The target, a phosphoribosyltransferase domain-containing protein from Ereboglobus, possibly one domain of a longer chain: MTPLAFEMISARLRAWQFPGGIDGVVGIASGGVVPAALAAHQLGVGMRVIALNYRDEKNEPRHAEPVLLGSAPDLGAWKRVLLVDDVWVSGKSWRAARALLPETIEVLPFVMKGKVDFALISDINGCVMWPWKTYPQTE
The starting binder, a 67-residue helical minibinder: MKTAEDYLEEIARAVIRGRPKDEVLRELRDSPESELARPLAEFLYAWWEGASPEQRERAKRRYARPL

The two are predicted to dock like this:
Amino acid sequence: MTPLAFEMISARLRAWQFPGGIDGVVGIASGGVVPAALAAHQLGVGMRVIALNYRDEKNEPRHAEPVLLGSAPDLGAWKRVLLVDDVWVSGKSWRAARALLPETIEVLPFVMKGKVDFALISDINGCVMWPWKTYPQTE
Amino acid sequence: MKTAEDYLEEIARAVIRGRPKDEVLRELRDSPESELARPLAEFLYAWWEGASPEQRERAKRRYARPL
């Protein structure tokens, strides 16, 4: 696993060319919450969170797919939003979250890592260690 | 319970006002949301150190409102 530094991520974000006209940022919990906050800060806009979970309240898997935890966020008057996740492999989580947001809102992708044009990091193969996560075996 | 937005705003203001990073991290350590708040602080301090004068001014206008 490749450890990543806050300084490298911050530098890439400061240089990143986000789409214009973004009204707000939505982060896909839990992995996308910190990335969304970083993007919201860089863009100077607010953020919301959409929570997806593989387990129900009883900690039992009910579906092979992520399940909405609670209700979808209220986006108010936002017309053009950035929907943020930490990693894009297949895009499954991103598309599940998109489907839960109003169709009338233009939703644009941004991820911290993936082999896509909207990934901050697309030049590192294999797993990475996010500087904001705690890894059980890394004491 | 504070949201990610609440922490972002609180920490961004601390950065702009020049509070030492270690002081802010100590205050956040015992927060119920420290796993969220700590990374935001680490990022915002790193971001500020590398930010251009224009980026710093934009952040000041957004977060340095009178209250």
């Amino acid at each position: 696993m490749t450890p990543l530094a806050f300084e490298m991520i911050s530098a890439r974000l400061r240089a990143w060319q986000f789409p214009g006209g973004i009204d707000g940022v939505v982060g896909i919990a839990s992995g996308g919450v910190v990335p969304a906050a970083l993007a919201a800060h860089q863009l100077g806009v607010g953020m919301r969170v959409i929570a997806l979970n593989y387990r129900d309240e009883k900690n039992e898997p009910r579906h092979a797919e992520p399940v909405l935890l609670g209700s979808a966020p209220d986006l108010g008057a936002w017309k053009r939003v950035l929907l943020v996740d930490d990693v894009w492999v297949s895009g499954k989580s991103w598309r599940a979250a998109r489907a839960l947001l109003p169709e009338t809102i233009e939703v644009l992708p941004f991820v911290m890592k993936g082999k896509v044009d909207f990934a901050l990091i697309s030049d590192i193969n294999g797993c990475v260690m996010w500087p904001w996560k705690t890894y059980p075996q890394t004491e | 319970m504070k949201t990610a937005e609440d922490y972002l705003e609180e920490i961004a203001r601390a950065v702009i006002r020049g509070r030492p990073k270690d002081e802010v991290l100590r205050e956040l350590r015992d927060s119920p949301e420290s796993e969220l708040a700590r990374p935001l602080a680490e990022f915002l301090y790193a971001w500020w150190e590398g930010a251009s004068p224009e980026q710093r001014e934009r952040a000041k206008r957004r977060y340095a409102r009178p209250l």

Phosphoribosyltransferases move phosphoribosyl groups, and many of them draw on the sugar phosphate PRPP. The site on this one is mostly helical. Target residues Phe6, Ile9, Ser10, Leu13 and Arg14 lie on one helix, and Val33 to Leu43 contribute a second helical surface, with Ala37, Leu38, Ala40 and His41 prominent. Beside them run the loop Gly44-Val45-Gly46 and the strand Met47-Arg48-Val49, and Trp132 and Thr134 sit on another loop. The surface is largely greasy, with polar spots at Arg14, Gln42, Arg48 and the exposed loop backbone.

The starting binder covers it with three of its helices. Helix 1 lies over the Met47 strand, helix 3 runs across the two target helices and reaches Trp132, and helix 4 meets the Gly44-Val45 loop. Both the structures and the verdicts on binding here come from computation; nothing has been measured. Each variant is compared with the baseline, meaning the best design so far.

The first variant carries one mutation, Arg62 to Ser. Arg62 is on binder helix 4, where its side chain hydrogen-bonds to the backbone of target Gly44 and Val45 and lies against both residues. If Arg62 to Ser goes ahead, the baseline is predicted to remain the better binder of the target, so the baseline stays. The model gives no trustworthy placement for Ser62. A likely reason is that serine is too short to replace arginine's long, polar reach to the loop.

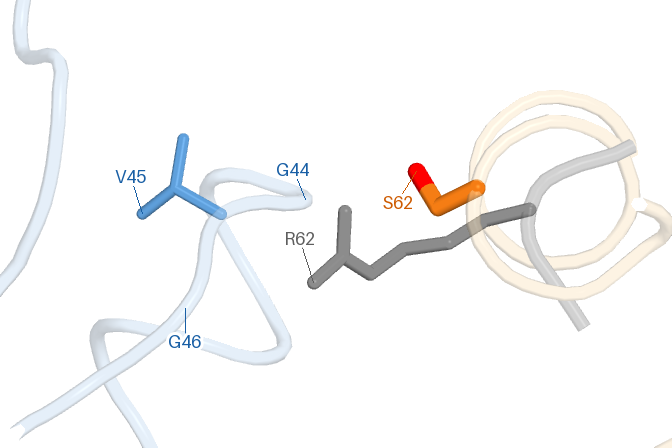
Arg62 to Ser, with the old side chain in gray, the new one in orange and target residues Gly44, Val45 and Gly46 in blue. The close-ups each come from a single predicted structure, whose polar contacts are dashed; only those that persist from model to model count as bonds in the text.

Next comes Ala4 to Asn, near the start of binder helix 1. Ala4 is a small contact, resting on target Met47. Against the target, Ala4 to Asn is predicted to make for a worse binder, and the baseline is unchanged. No reliable pose shows where Asn4 goes. Asparagine is polar and larger than alanine, so it probably suits a place beside the greasy Met47 side chain less well.

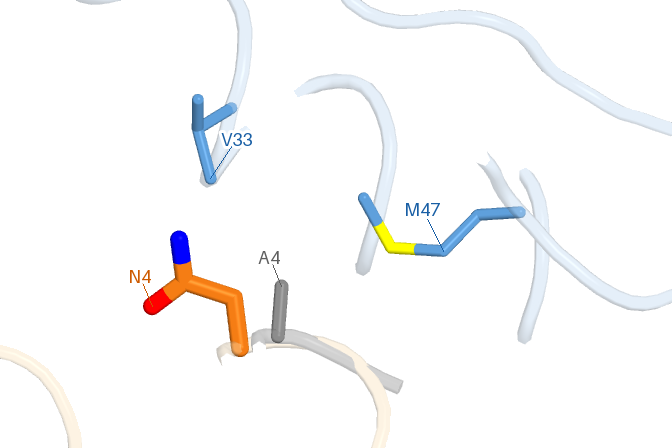
Ala4 to Asn, shown with target residues Val33 and Met47.

The next variant pairs Ala51 to Gly with Arg58 to Met. Ala51, in the loop after binder helix 3, only grazes target Arg14, and Arg58, on helix 4, has no lasting contact with the target. The predicted affinity class for the pair is strongly compromised, and neither mutation is kept. The model is unsure of the new pose, and the old contacts are too slight to explain so large a loss. Nor can the two mutations be told apart.

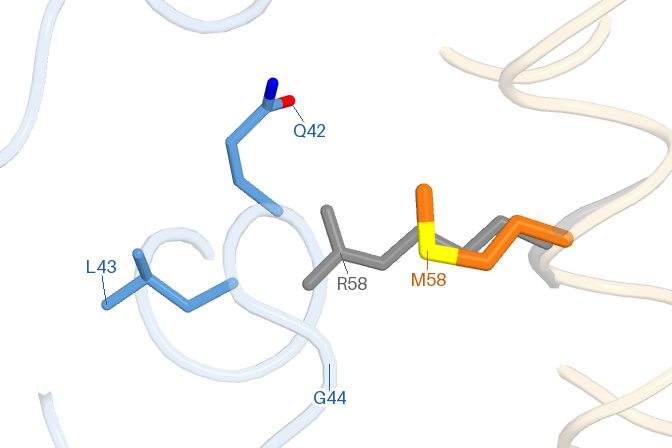
Arg58 to Met, with the variant laid onto the earlier design's pose, near target residues Gln42, Leu43 and Gly44.

Glu5 to Gln and Gln55 to His are tried together. Glu5, on binder helix 1, packs against target Met47 and forms a salt bridge with target Arg48; Gln55, on helix 4, packs against target Arg14. The binder with both mutations is predicted to bind the target less avidly than the baseline, which stays in place. The new contacts can't be read with confidence. Gln5 has no negative charge to pair with Arg48, which may account for part of the loss, though the share due to His55 is unknown.

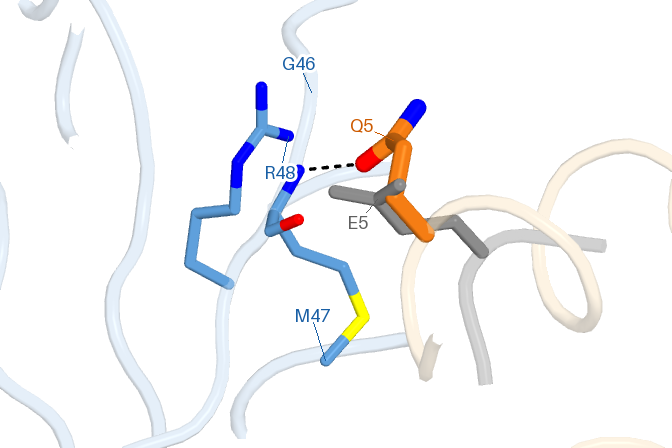
Glu5 to Gln, shown with target residues Gly46, Met47 and Arg48.

The next pair is Pro39 to Leu and Gly50 to Trp, both on binder helix 3. Pro39 packs against target Phe6, Val34 and Trp132, while Gly50 gives a hydrogen bond from its own backbone to target Arg14. Per the model, the pair probably lowers affinity for the target by a wide margin, and the baseline stands. Neither new side chain has a dependable position. The likeliest strain is at position 50, where the largest natural side chain replaces none at all, but the pair doesn't isolate it.

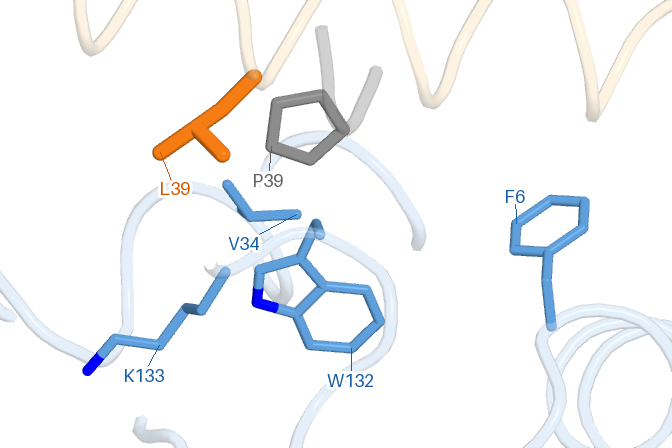
Pro39 to Leu, shown with target residues Phe6, Val34, Trp132 and Lys133.

Phe43 to Ile and Trp47 to Gln also fall together on helix 3. Phe43 sits in the middle of the greasy patch, touching target Phe6, Ser10, Leu13 and Leu38. Trp47 packs on target Arg14 and His41 and hydrogen-bonds to Gln42. With both mutations in place, the baseline is predicted to be by far the better binder of the target, and it is retained. No confident interface emerges for the variant. Two aromatic rings are lost at once, and that shrinkage of packing surface is a reasonable suspect, with no way to divide the blame.

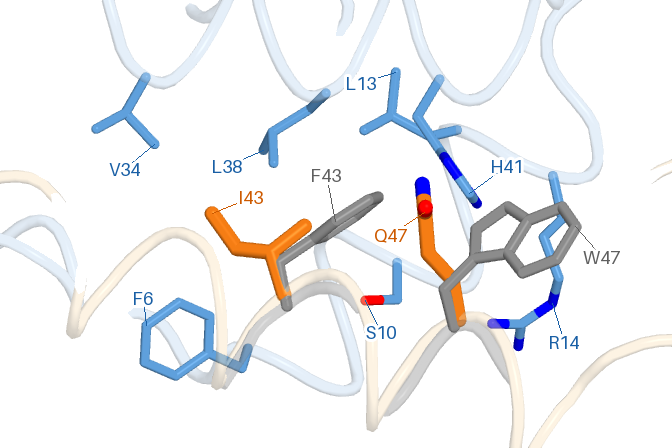
Phe43 to Ile and Trp47 to Gln, with the variant laid onto the earlier design's pose, near target residues Phe6, Ser10, Leu13, Arg14, Val34, Leu38 and His41.

Leu8 to Val and Leu44 to Tyr change two residues that share a neighbor: Leu8 on binder helix 1 and Leu44 on helix 3 both pack on target His41. Against the target, the pair is predicted to make for a worse binder, so both leucines stay. The modelled pose is too uncertain to give new contacts. One side chain shrinks and the other grows, which may upset the fit around His41.

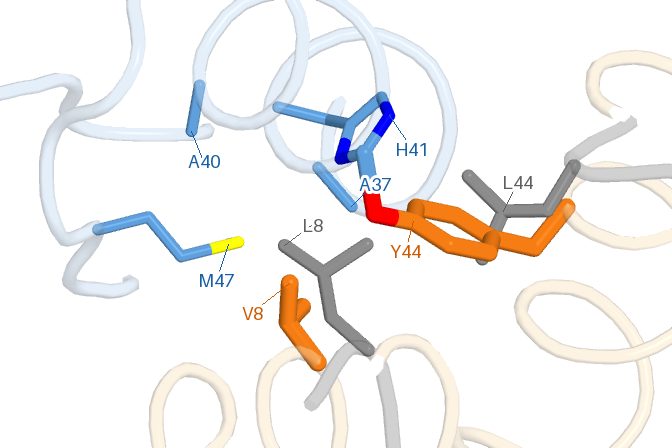
Leu8 to Val and Leu44 to Tyr, shown with target residues Ala37, Ala40, His41 and Met47.

The next variant combines Ala46 to Ile on helix 3 with Arg58 to Thr on helix 4. Ala46 only brushes target Phe6, Ser10 and Arg14, and Arg58 still has no steady partner. The predicted affinity class for the pair is greatly improved, and this variant becomes the new baseline. Ile46 now packs on target Phe6 and Glu7, and Thr58 rests on target Leu43. Leu8 moves from His41 to Ala37 and Met47, and Trp47 gains packing on Gln42, while Ala4 loses Met47 and Glu5 loses its salt bridge with Arg48. The gain probably owes something to the larger greasy surface at position 46, but Thr58 arrives with it and the two aren't separated.

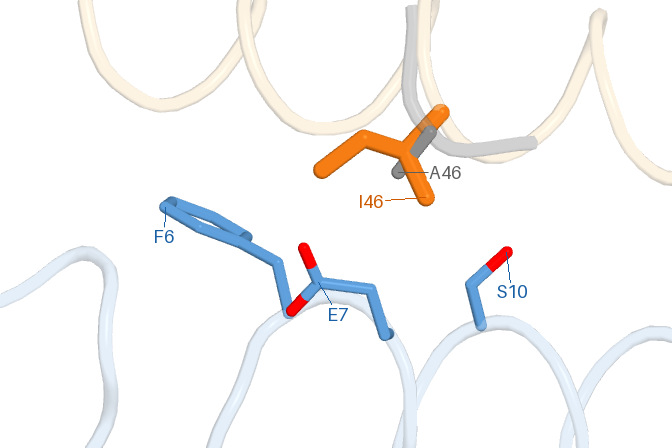
Ala46 to Ile, shown with target residues Phe6, Glu7 and Ser10.

Ala59 to Tyr and Tyr63 to Leu come next, both on helix 4 facing target His41. Ala59 packs on that histidine; Tyr63 makes only slight contact with it. The binder with these two mutations is predicted to bind the target far less avidly than the baseline, which is kept. Neither new residue can be placed reliably. A bulky ring at 59, where a small alanine fits against His41, may crowd the helix, though the change at 63 could matter as much.

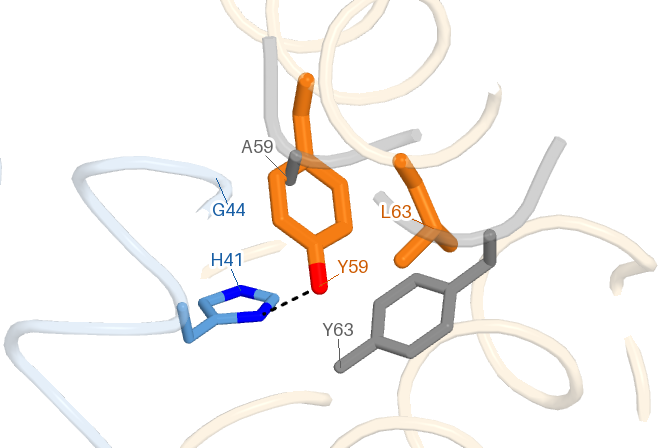
Ala59 to Tyr and Tyr63 to Leu, shown with target residues His41 and Gly44.

Pro39 to Glu and Leu44 to Lys put charges at two greasy positions on helix 3. In the current baseline Pro39 packs on target Trp132 and Leu44 on target His41. Per the model, the pair probably lowers affinity for the target severely, and it is dropped. The new pose isn't dependable. Charged side chains are costly to bury against a mostly nonpolar surface, which fits the result without showing which of the two does more harm.

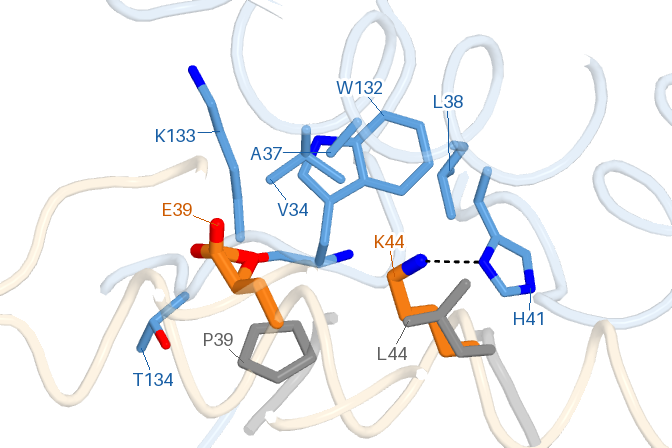
Pro39 to Glu and Leu44 to Lys, shown with target residues Val34, Ala37, Leu38, His41, Trp132, Lys133 and Thr134.

Phe43 to Leu is tried with Arg62 to His. Phe43 now touches target Phe6, Ile9, Ser10, Leu38 and Trp132, and Arg62 packs along the Gly44-Val45-Gly46 loop. If both mutations go ahead, the baseline is predicted to be outperformed as a binder of the target, so the variant takes its place. Leu43 keeps Phe6, Leu38 and Trp132 but gives up Ile9 and Ser10, and His62 holds the same three loop residues as arginine did. Elsewhere, Ile46 packs on Ser10, and the backbones of Ile46 and Trp47 both hydrogen-bond to target Arg14. Those added bonds may help, but the pair leaves the source of the gain open.

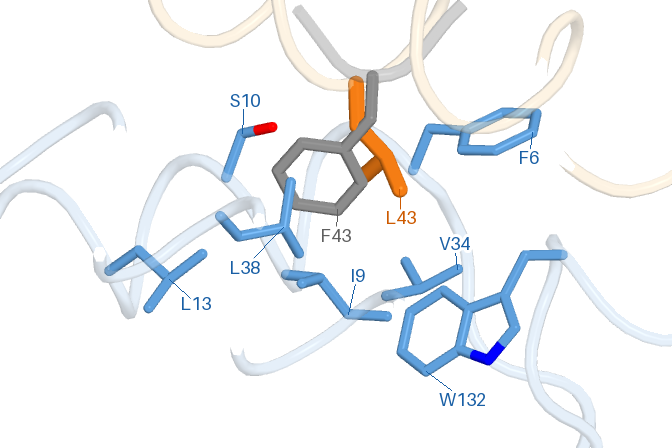
Phe43 to Leu, shown with target residues Phe6, Ile9, Ser10, Leu13, Val34, Leu38 and Trp132.

Tyr63 to Phe is a single mutation on helix 4, and it removes only a hydroxyl group. Tyr63 packs on target Ala40, His41, Gly44 and Val45, and its side chain hydrogen-bonds to the backbone of Val45. Against the target, Tyr63 to Phe is predicted to make for a better binder, and it becomes the baseline. Phe63 keeps all four packing partners and loses the hydrogen bond. Glu5 now packs on target Val49 and hydrogen-bonds to its backbone, and Leu44 reaches Leu38. Phenylalanine probably pays less than tyrosine to leave water for this largely greasy pocket.

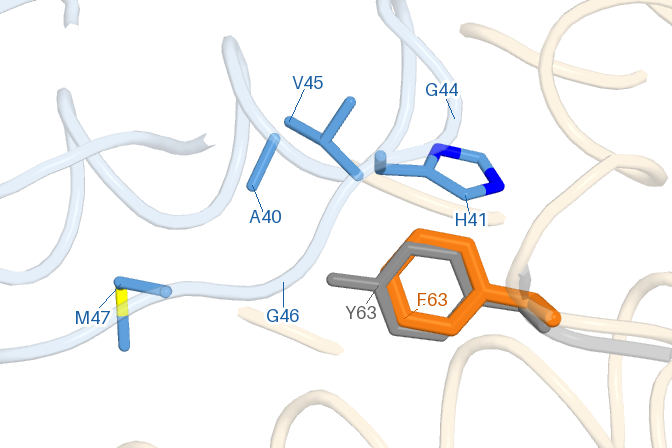
Tyr63 to Phe, shown with target residues Ala40, His41, Gly44, Val45, Gly46 and Met47.

Gly50 to Asn and His62 to Ser are tested together. Gly50 makes slight contact with target Arg14, and His62 packs on Gly44, Val45 and Gly46. The predicted affinity class for the pair is badly compromised, and the baseline holds. Asn50 only grazes target Phe6, and Ser62 has no steady partner. Contacts from Glu5 to Val49, Leu44 to Leu38 and Ile46 to Glu7 also go. Serine is probably too small to cover the loop, as when it replaced Arg62 alone, but Asn50 may add to the damage.

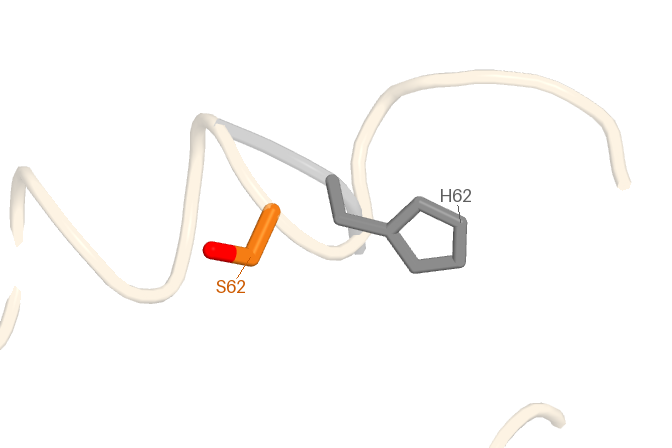
His62 to Ser, with the old binder laid onto the new pose; no target residue is close enough to be drawn.

Leu43 to Thr stands alone. Leu43 is the helix 3 side chain that packs on target Phe6, Leu38 and Trp132. The binder with Thr43 is predicted to bind the target far less avidly than the baseline, and leucine stays. Thr43 keeps no lasting contact, the whole pose shifts, and Pro39 comes away from Phe6. Threonine is smaller and more polar than leucine, so it is probably a poor anchor in this greasy spot.

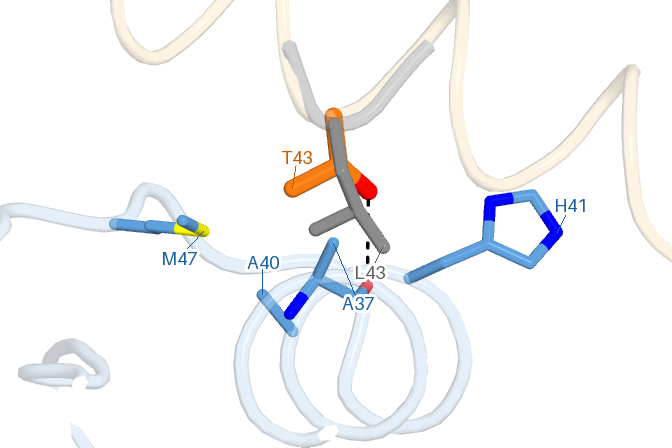
Leu43 to Thr, with the old binder laid onto the new pose, near target residues Ala37, Ala40, His41 and Met47.

Glu35 to Lys, on helix 3, is paired with Phe63 to Leu. Glu35 lightly touches target Trp132 and Thr134; Phe63 packs on Ala40, His41, Gly44 and Val45. Per the model, the pair probably lowers affinity for the target, and the baseline is kept. Neither Lys35 nor Leu63 holds a steady contact. Glu5 loses Val49 and Trp47 its backbone bond to Arg14, while Leu36 gains Val33, Arg61 gains Gly44 and His62 hydrogen-bonds to His41. The loss of the flat ring at 63 is the likelier cause, though Lys35 isn't ruled out.

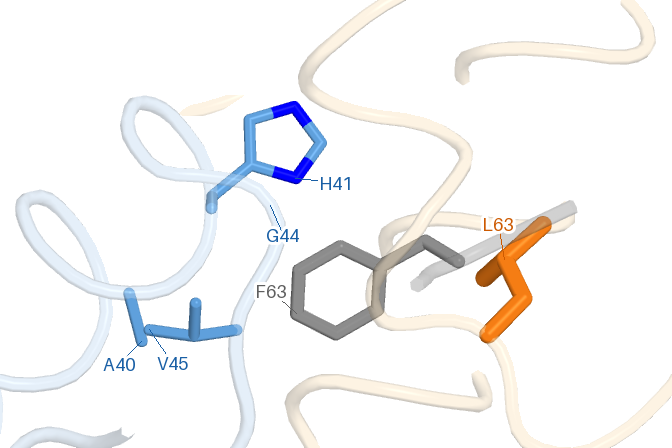
Phe63 to Leu, shown with target residues Ala40, His41, Gly44 and Val45.

Leu43 to Phe restores the original ring at 43, this time with Gly50 to Asp. Leu43 packs on target Phe6, Leu38 and Trp132, and Gly50 makes slight contact with Arg14. With both mutations, the baseline is predicted to be much the better binder of the target, and it is retained. Phe43 touches the same three residues as leucine, and Asp50 finds no steady partner. Glu5 loses Val49, Pro39 loses Phe6 and Leu44 loses Leu38. The contacts at 43 itself don't explain the drop, and the pair can't be separated.

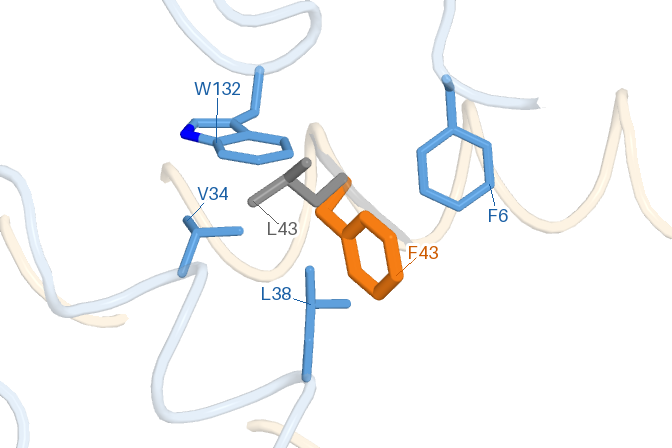
Leu43 to Phe, with the old binder laid onto the new pose, near target residues Phe6, Val34, Leu38 and Trp132.

The best design of the run is therefore the one completed by Tyr63 to Phe. It also carries Phe43 to Leu, Ala46 to Ile, Arg58 to Thr and Arg62 to His, and it is predicted to bind far better than the start: MKTAEDYLEEIARAVIRGRPKDEVLRELRDSPESELARPLAELLYIWWEGASPEQRETAKRHFARPL

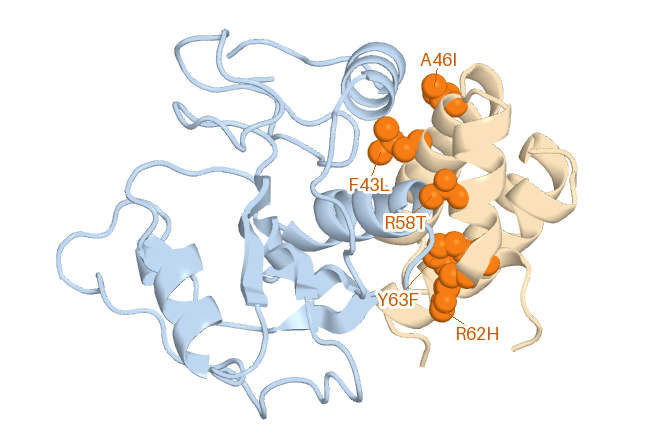
The whole final complex, with the target in pale blue, the binder in pale orange and the side chains that differ from the start as orange spheres.

What the predictions favor is a greasy helix 3 laid across the target's two helices, with helix 4 closing over the Gly44-Val45-Gly46 loop. Position 43 needs a nonpolar side chain against Phe6, Leu38 and Trp132. Leucine serves best here, and threonine fails even as a lone change. Position 46 appears to reward a larger greasy residue such as isoleucine near Phe6, though that gain came with Thr58. Position 63 wants an aromatic ring, preferably phenylalanine; leucine does poorly there in both pairs that include it. Position 62 needs a side chain long enough to cover the loop. Arginine and histidine both manage this, and serine does not.

Other positions are best left as they are, with less certainty because most were changed only in pairs. Pro39, Leu8, Leu44 and Trp47 supply packing, and every pair that alters one of them is predicted to be worse. Glu5 suits the strand, where it can meet Arg48 or the backbone of Val49. Gly50 has no successful replacement among tryptophan, asparagine and aspartate, and Ala4 is better small than polar. The predictions advise against charge or added polarity on the greasy face, short side chains over the loop, and bulk where the helices sit close to the target.